# Mutational analysis of a minibinder designed against HypA

The target was the hydrogenase maturation factor HypA from a Calditrichota bacterium.

Target sequence: MHEMSIAMNILDIVERTAQVNGAAAVKDIFIDVGALAGVMIPSLEFGLEVAKRNTRARLAAIHIREIEGRGRCPTCGGTFPMGFYIEPCPQCEDSYLSMTSGNELRVREIEVEKN

Starting minibinder sequence: QALASYRGFNAEALLRLLADDDDDDDDDDDEIEYTIEFWQDPDDPNIYYNNIDYRRTRPDGTTIELNLLVRIRQ

Co-folded model of the target and the binder:
């Protein structure tokens, strides 16, 4: 359900965007998935292969980029890798990182052909 | 700074498609911000770009965003 629903929403965005641009086919779909987004990339890839059938994107190549989790410490202002939703600042006592990346789930780019 | 070469793009049609949800009356109170730009690739006259930045903010502060680049081969 989770990854399949995401895949279906992605293809809805792709199909609608292709339609308003007068595209005959979608060649490539570029997706950003944050490392902390709670999405299993292999499951999403499978869902996308299913969801793209019978659309302008049926032959599209799927490109998924994983975005590193990062956070900023409000005390020292430093930016650090972040592997967990709750993670202490590596340089400050009693401070916790505020996530600045890693929660992404988006279609970043598509390539289309008009014929 | 969108180029006139893409004047046929129907921004209103895209905005209607992006606003298509489960028909909740609260949608009428949403704040919508968008920027749509078009330009031709400087090195290949058969390639165009459509950059779509869209943000819909519901009254409770939650947002829906689309930040999408469409690369178009003619």

All structures and effects were computed rather than measured, with each effect obtained by comparing how a structure prediction model rated the interfaces.

## 1. R7N

R7, in the binder's first helix, had no consistent contact with the target. Replacing it with asparagine left predicted affinity essentially unchanged, and the starting design remained the parent. N7 likewise found no steady partner. A salt bridge appeared between binder D21 and target R16, but brought no evident net benefit.

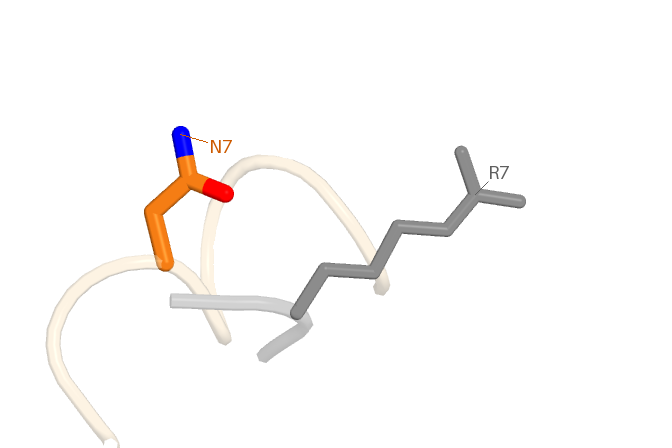
R7N, with the old binder laid onto the new pose, the old side chain gray and the new one orange; target residues, blue in other close-ups, are too distant to be drawn. Throughout, dashed lines are the polar contacts of just the one model drawn; the text goes by what most predictions agree on, which may be fewer bonds.

## 2. L17F and I64F

L17, in the binder's second helix, lay against target R16 and made a backbone hydrogen bond to it, while I64, in the third strand, had no steady contact. With phenylalanine at both positions, predicted affinity rose sharply, and this candidate became the parent.

F17 lacked the hydrogen bond but covered helical target residues D12, I13 and R16. Binder F64 only grazed I13, and binder L66 now packed against it too. Better burial of this hydrophobic side chain probably helped, although the two mutations were not tested separately.

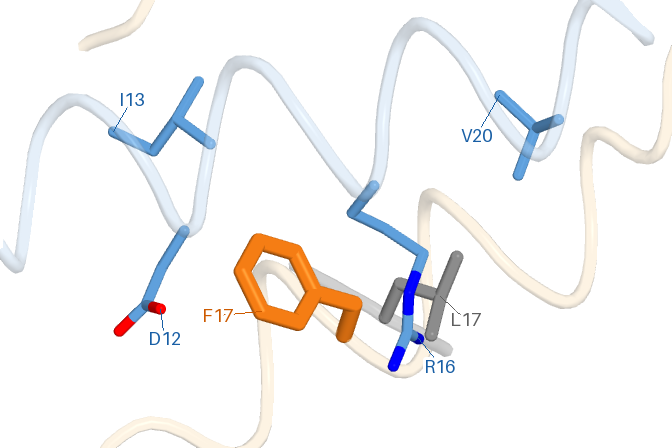
L17F with target residues D12, I13, R16 and V20.

## 3. F17N

Binder F17, which spanned target D12, I13 and R16, was changed to asparagine. This mutation was predicted to weaken binding and was not kept. The asparagine reached only R16, and binder L66 also lost contact with I13. A small polar amide apparently could not replace the broad nonpolar surface of the ring.

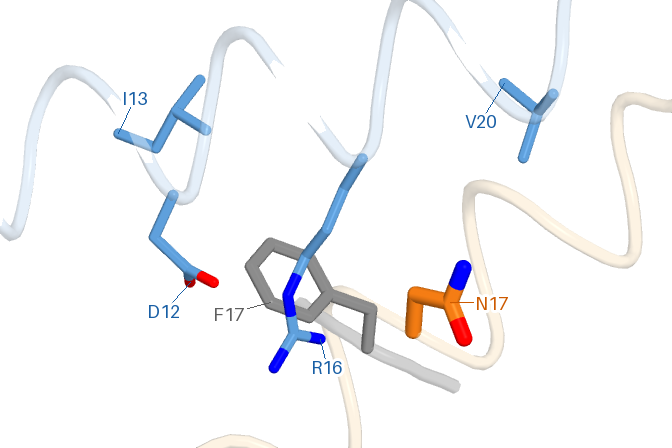
F17N with target residues D12, I13, R16 and V20.

## 4. R7M, F17K and L66H

In the parent, R7 made a backbone hydrogen bond to target K114, F17 covered target D12, I13 and R16, and L66 also touched I13. Together, the three mutations were expected to reduce affinity, so the parent was retained.

The binder shifted, placing M7 on target I13, K17 on target M1, and H66 on target R106 with a hydrogen bond to the V107 backbone. Binder F9 lost target V20 and N21, and binder L14 lost V20. Putting polar groups in place of the hydrophobic cover over I13 may have prompted the move.

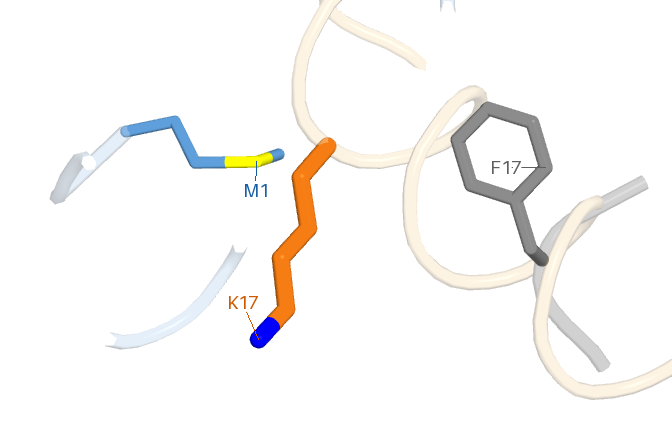
F17K with target residue M1, the old binder laid onto the new pose.

## 5. L66D and R71N

Both mutations lay in the binder's third strand. L66 contacted target I13, while R71 paired through its backbone with target I110 and V112 and formed a salt bridge with E111. Predicted affinity fell steeply, and the candidate was discarded.

In a shifted pose, N71 kept the backbone pairing and packed on E111 without the salt bridge. Target R106 gained a salt bridge to binder D66 and a hydrogen bond to binder N67, but binder L14 and F17 lost target V20 and D12, respectively. The new polar contacts seemingly could not repay these losses.

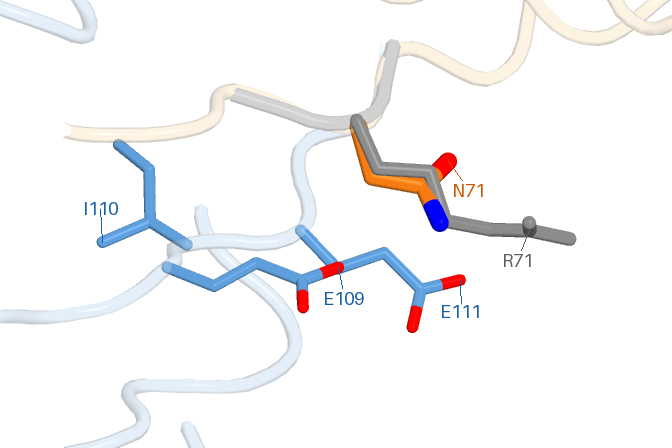
R71N with target residues E109, I110 and E111.

## 6. N10E

N10, in a binder loop, packed against target V20 and shared a backbone hydrogen bond with it. Glutamate here lowered predicted affinity and was not adopted. E10 merely brushed V20, without the hydrogen bond. Binder F9 also lost target V20 and N21, and binder F17 lost target D12, suggesting that the longer side chain had unsettled the loop and its surroundings.

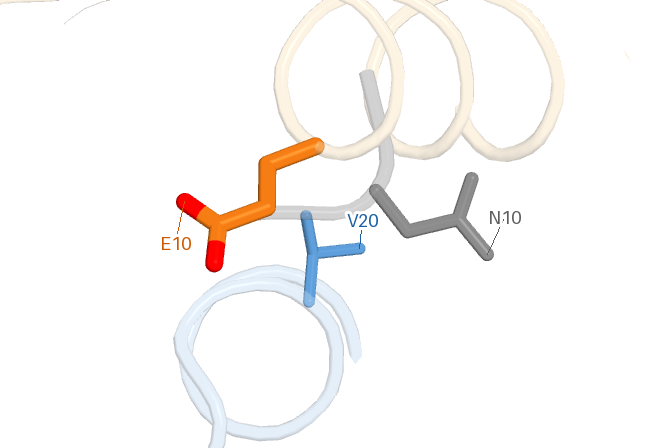
N10E with target residue V20.

## 7. F9L, L68M and R73K

Binder F9 rested on target V20 and N21, and binder L68 on target T17, V107 and E109. Binder R73 paired with the backbone of target V112 and K114, near the like-charged K27. The triple mutation was predicted to weaken binding greatly and was rejected. The binder could not be placed reliably, so although each exchange was chemically conservative, no contacts were available to explain the loss.

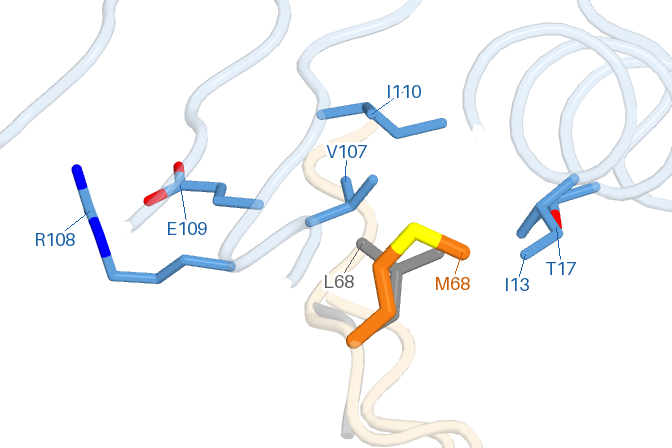
L68M with target residues I13, T17, V107, R108, E109 and I110.

## 8. D21F

Binder loop residue D21, which had no steady target contact in the parent, was changed to phenylalanine. The mutation was expected to enhance affinity and was carried forward into a new parent. F21 packed against target N9 and I13. Exchanging an unpartnered carboxylate for an aromatic ring probably extended the nonpolar cover that binder F17 and L66 already gave this helical surface.

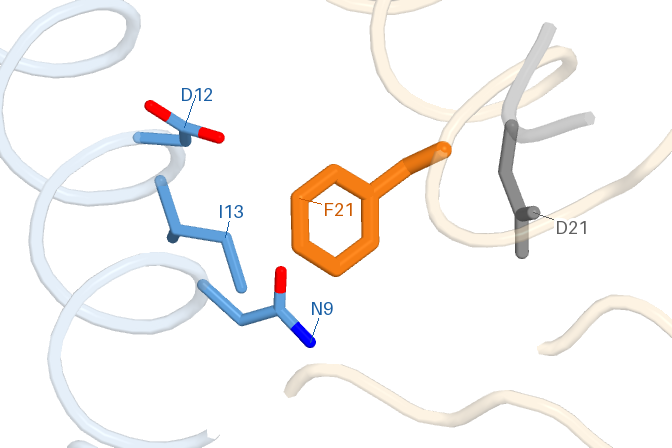
D21F with target residues N9, D12 and I13.

## 9. L69E and R73P

Binder L69 formed backbone hydrogen bonds with target R108 and I110 and lay against E109. Binder R73 paired similarly with target V112 and K114 and, in this parent, made a salt bridge to E111. A large fall in predicted affinity ruled the candidate out.

No dependable pose emerged. Proline lacks the amide hydrogen used in strand pairing, and glutamate at position 69 could be repelled by target E109, so either mutation might have been responsible.

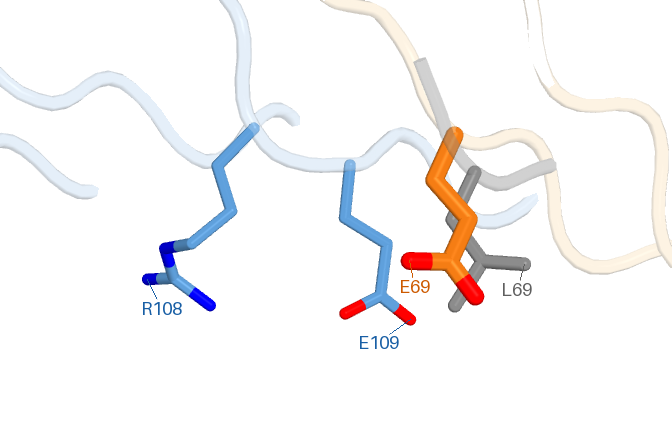
L69E with target residues R108 and E109.

## 10. Y6R, R7N and N10D

In the binder's first helix, Y6 hydrogen-bonded to target K114, which R7 touched only lightly. Binder N10 had both packing and a backbone hydrogen bond with target V20. The combination was predicted to strengthen binding, and all three mutations passed into the parent.

R6 had no steady contact, N7 made a backbone hydrogen bond to K114, and D10 kept the bond to V20 without the packing. These contacts did not clearly explain the gain. R7N alone had been neutral in the starting design, and no single mutation could be credited here.

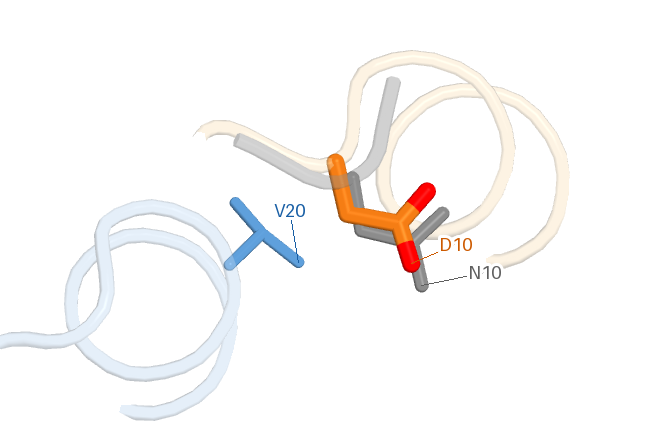
N10D with target residue V20.

## 11. F9W

Binder F9, which sat against target V20 and N21, was enlarged to tryptophan. Predicted affinity fell, and phenylalanine was retained. W9 kept both contacts and added a hydrogen bond to N21, but the backbone bond between binder D10 and target V20 disappeared. The bulkier ring may have been accommodated at the expense of the loop's geometry.

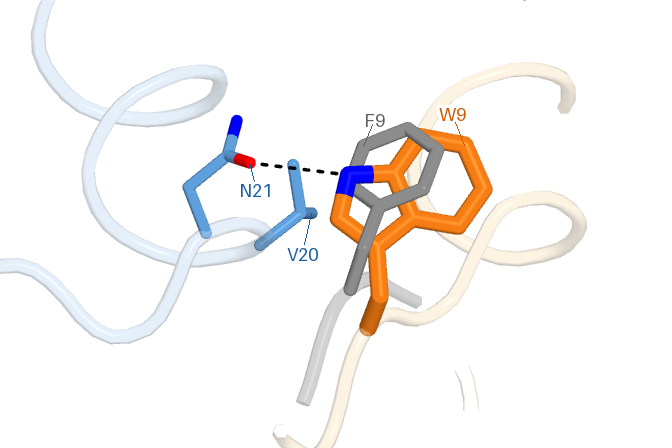
F9W with target residues V20 and N21.

## 12. L68Y

From the binder's third strand, L68 reached both helical T17 and strand residues V107 and E109 of the target. Tyrosine made no appreciable difference to predicted affinity, and the parent stood.

Y68 contacted target I13, T17, V107, R108 and I110 and hydrogen-bonded to T17, which binder V70 now touched as well. Meanwhile, binder N50 lost its hydrogen bond to target N21. The gains and the cost of fitting a larger residue appeared to cancel.

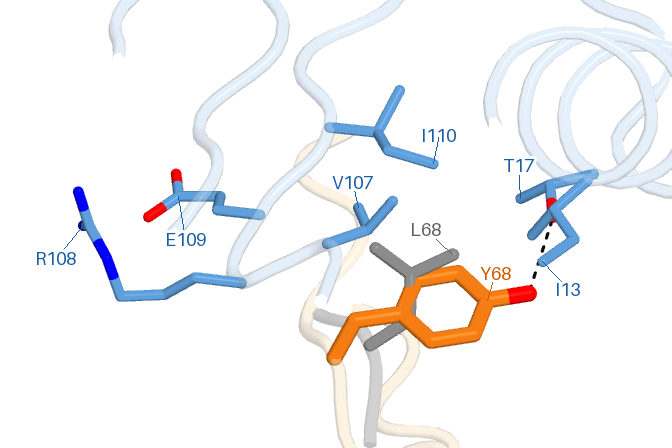
L68Y with target residues I13, T17, V107, R108, E109 and I110.

## 13. F17M and R71H

Binder F17 covered target D12, I13 and R16, while binder R71 paired with target I110 and V112 and lay along E111. The two mutations were expected to reduce affinity substantially, and neither was kept.

H71 preserved the arginine's contacts, whereas M17 reached only R16. Binder F21 exchanged target N9 for D12, binder D10 lost its bond to target V20, and binder I72 lost target N21. Poorer coverage of the target helix was a plausible cause, though histidine may also have contributed.

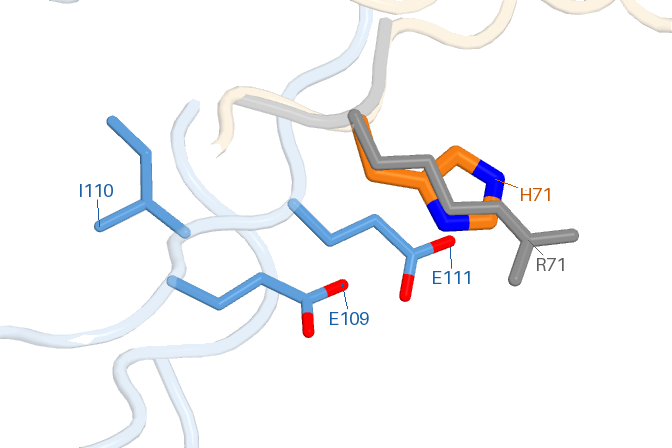
R71H with target residues E109, I110 and E111.

## 14. A13I, F17H and V70W

In the binder's second helix, A13 skimmed target R16 and V20, and F17 lay over target D12, I13 and R16. Binder V70 packed against target I110 and V112. With all three replaced, predicted affinity dropped markedly and the parent was left unchanged. The binding geometry was uncertain. Crowding by the larger residues at positions 13 and 70, or the more polar ring at 17, could have played a part.

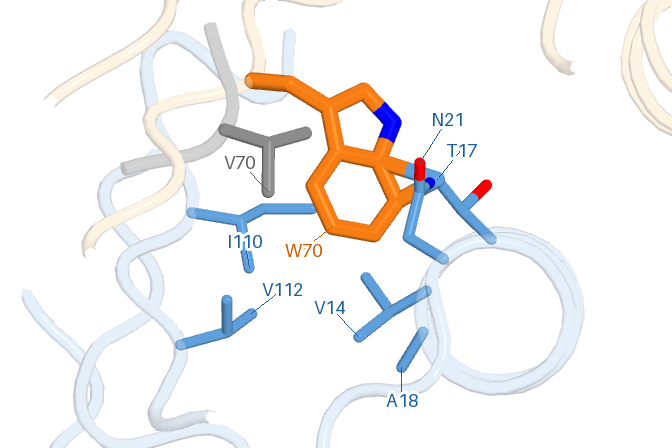
V70W with target residues V14, T17, A18, N21, I110 and V112.

## 15. L14I, L69W and V70P

Binder L14 touched target V20. In the third strand, L69 paired with target R108 and I110 and packed on E109, while V70 contacted target I110 and V112. This candidate was predicted to bind far more weakly and was set aside. The model gave no trustworthy placement. Proline within the pairing strand was a likely disruption, but its effect could not be separated from those of the other mutations.

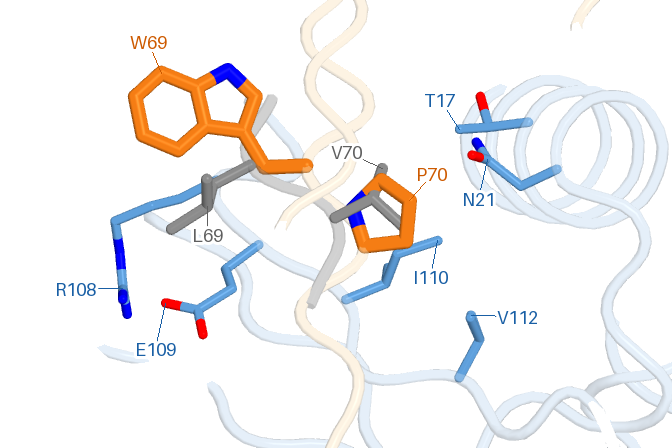
V70P and L69W with target residues T17, N21, R108, E109, I110 and V112, the variant laid onto the parent's pose.

## 16. L68F

Binder L68, in contact with target T17, V107 and E109, was changed to phenylalanine. Predicted affinity declined, so leucine stayed. F68 touched the same target residues as tyrosine had (I13, T17, V107, R108 and I110) but made no hydrogen bond to T17. The comparison suggested that an aromatic ring carried a cost here, which the tyrosine hydroxyl had offset.

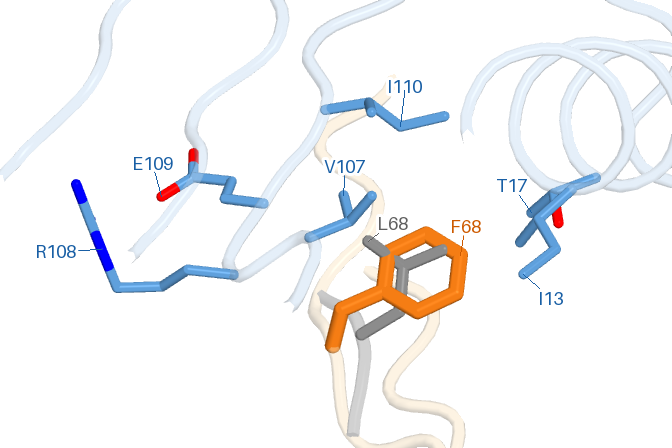
L68F with target residues I13, T17, V107, R108, E109 and I110.

## 17. F17P, L66A and L69F

Binder F17 and L66 both packed on target I13, with F17 also reaching D12 and R16. Binder L69 paired with target R108 and I110 and rested on E109. The mutations were predicted to weaken binding severely and were dropped. Without a reliable pose, the cause remained open: proline may have distorted the second helix, and alanine would have offered I13 less cover.

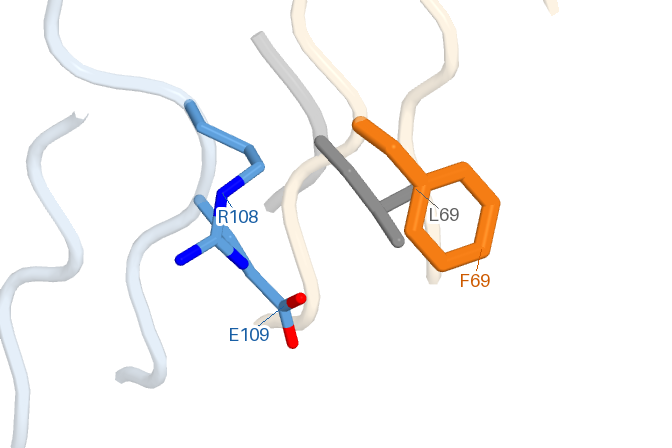
L69F with target residues R108 and E109, the variant laid onto the parent's pose.

## 18. L14A

L14, which contacted target V20 from the binder's second helix, was shortened to alanine. Predicted affinity fell sharply, and the parent was retained. A14 still touched V20, but binder F17 lost target D12 and I13, and binder F21 lost target N9. Leucine therefore seemed to act beyond its own contact, holding the helix so that both aromatic residues could sit against the target.

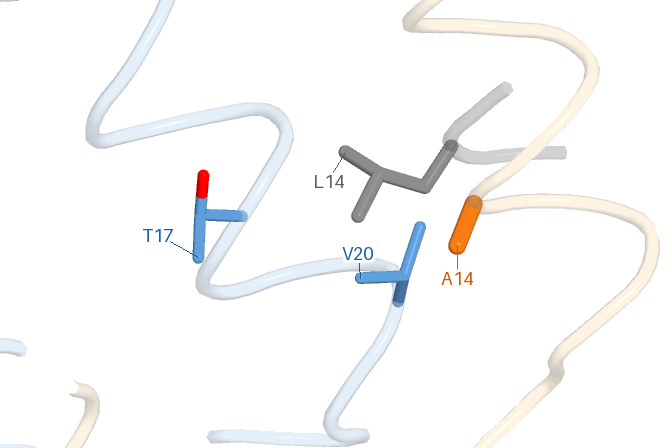
L14A with target residues T17 and V20.

## Final design and preferences of the target

The best design was candidate 10, which carried Y6R, R7N, N10D, L17F, D21F and I64F. Its predicted affinity was far higher than that of the starting design, and its interface was modelled with confidence.

Final sequence: QALASRNGFDAEALLRFLADFDDDDDDDDDEIEYTIEFWQDPDDPNIYYNNIDYRRTRPDGTTFELNLLVRIRQ

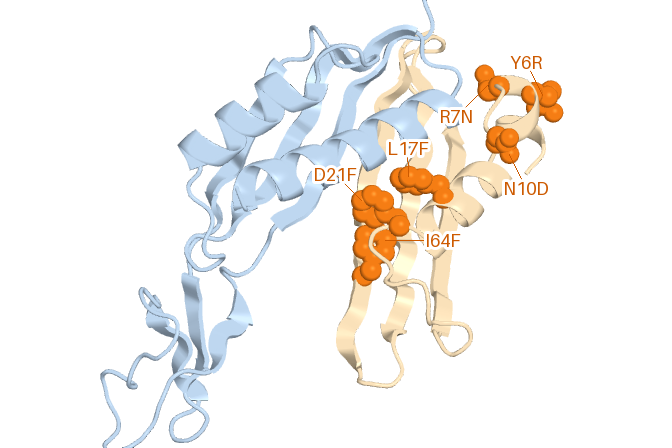
The final complex, with the target pale blue, the binder pale orange and the side chains that differ from the start as orange spheres.

The predictions favored a binder that paired with a target strand while covering the adjacent helix. Binder L69, R71 and R73 supplied backbone hydrogen bonds to target R108, I110, V112 and K114, with aliphatic L68, V70 and I72 packing alongside. Tyrosine was tolerated at position 68, but phenylalanine was disfavored. Every candidate altered at position 69, 70, 71 or 73 fared much worse, although each carried several mutations, leaving the individual side-chain requirements unresolved.

Around target I13, the predictions favored hydrophobic cover from phenylalanines at binder positions 17 and 21, accompanied by L66. Around target V20 and N21, they favored leucine over alanine at binder position 14, phenylalanine over tryptophan at 9, and a short asparagine or aspartate over glutamate at 10. Binder N50 added a hydrogen bond to target N21.

The computed results argued against small or polar replacements for binder F17 and, more tentatively, against proline in the pairing strand or second helix. Added bulk helped at the previously unengaged position 21, but at positions 9 and 68, extra contacts did not raise predicted affinity.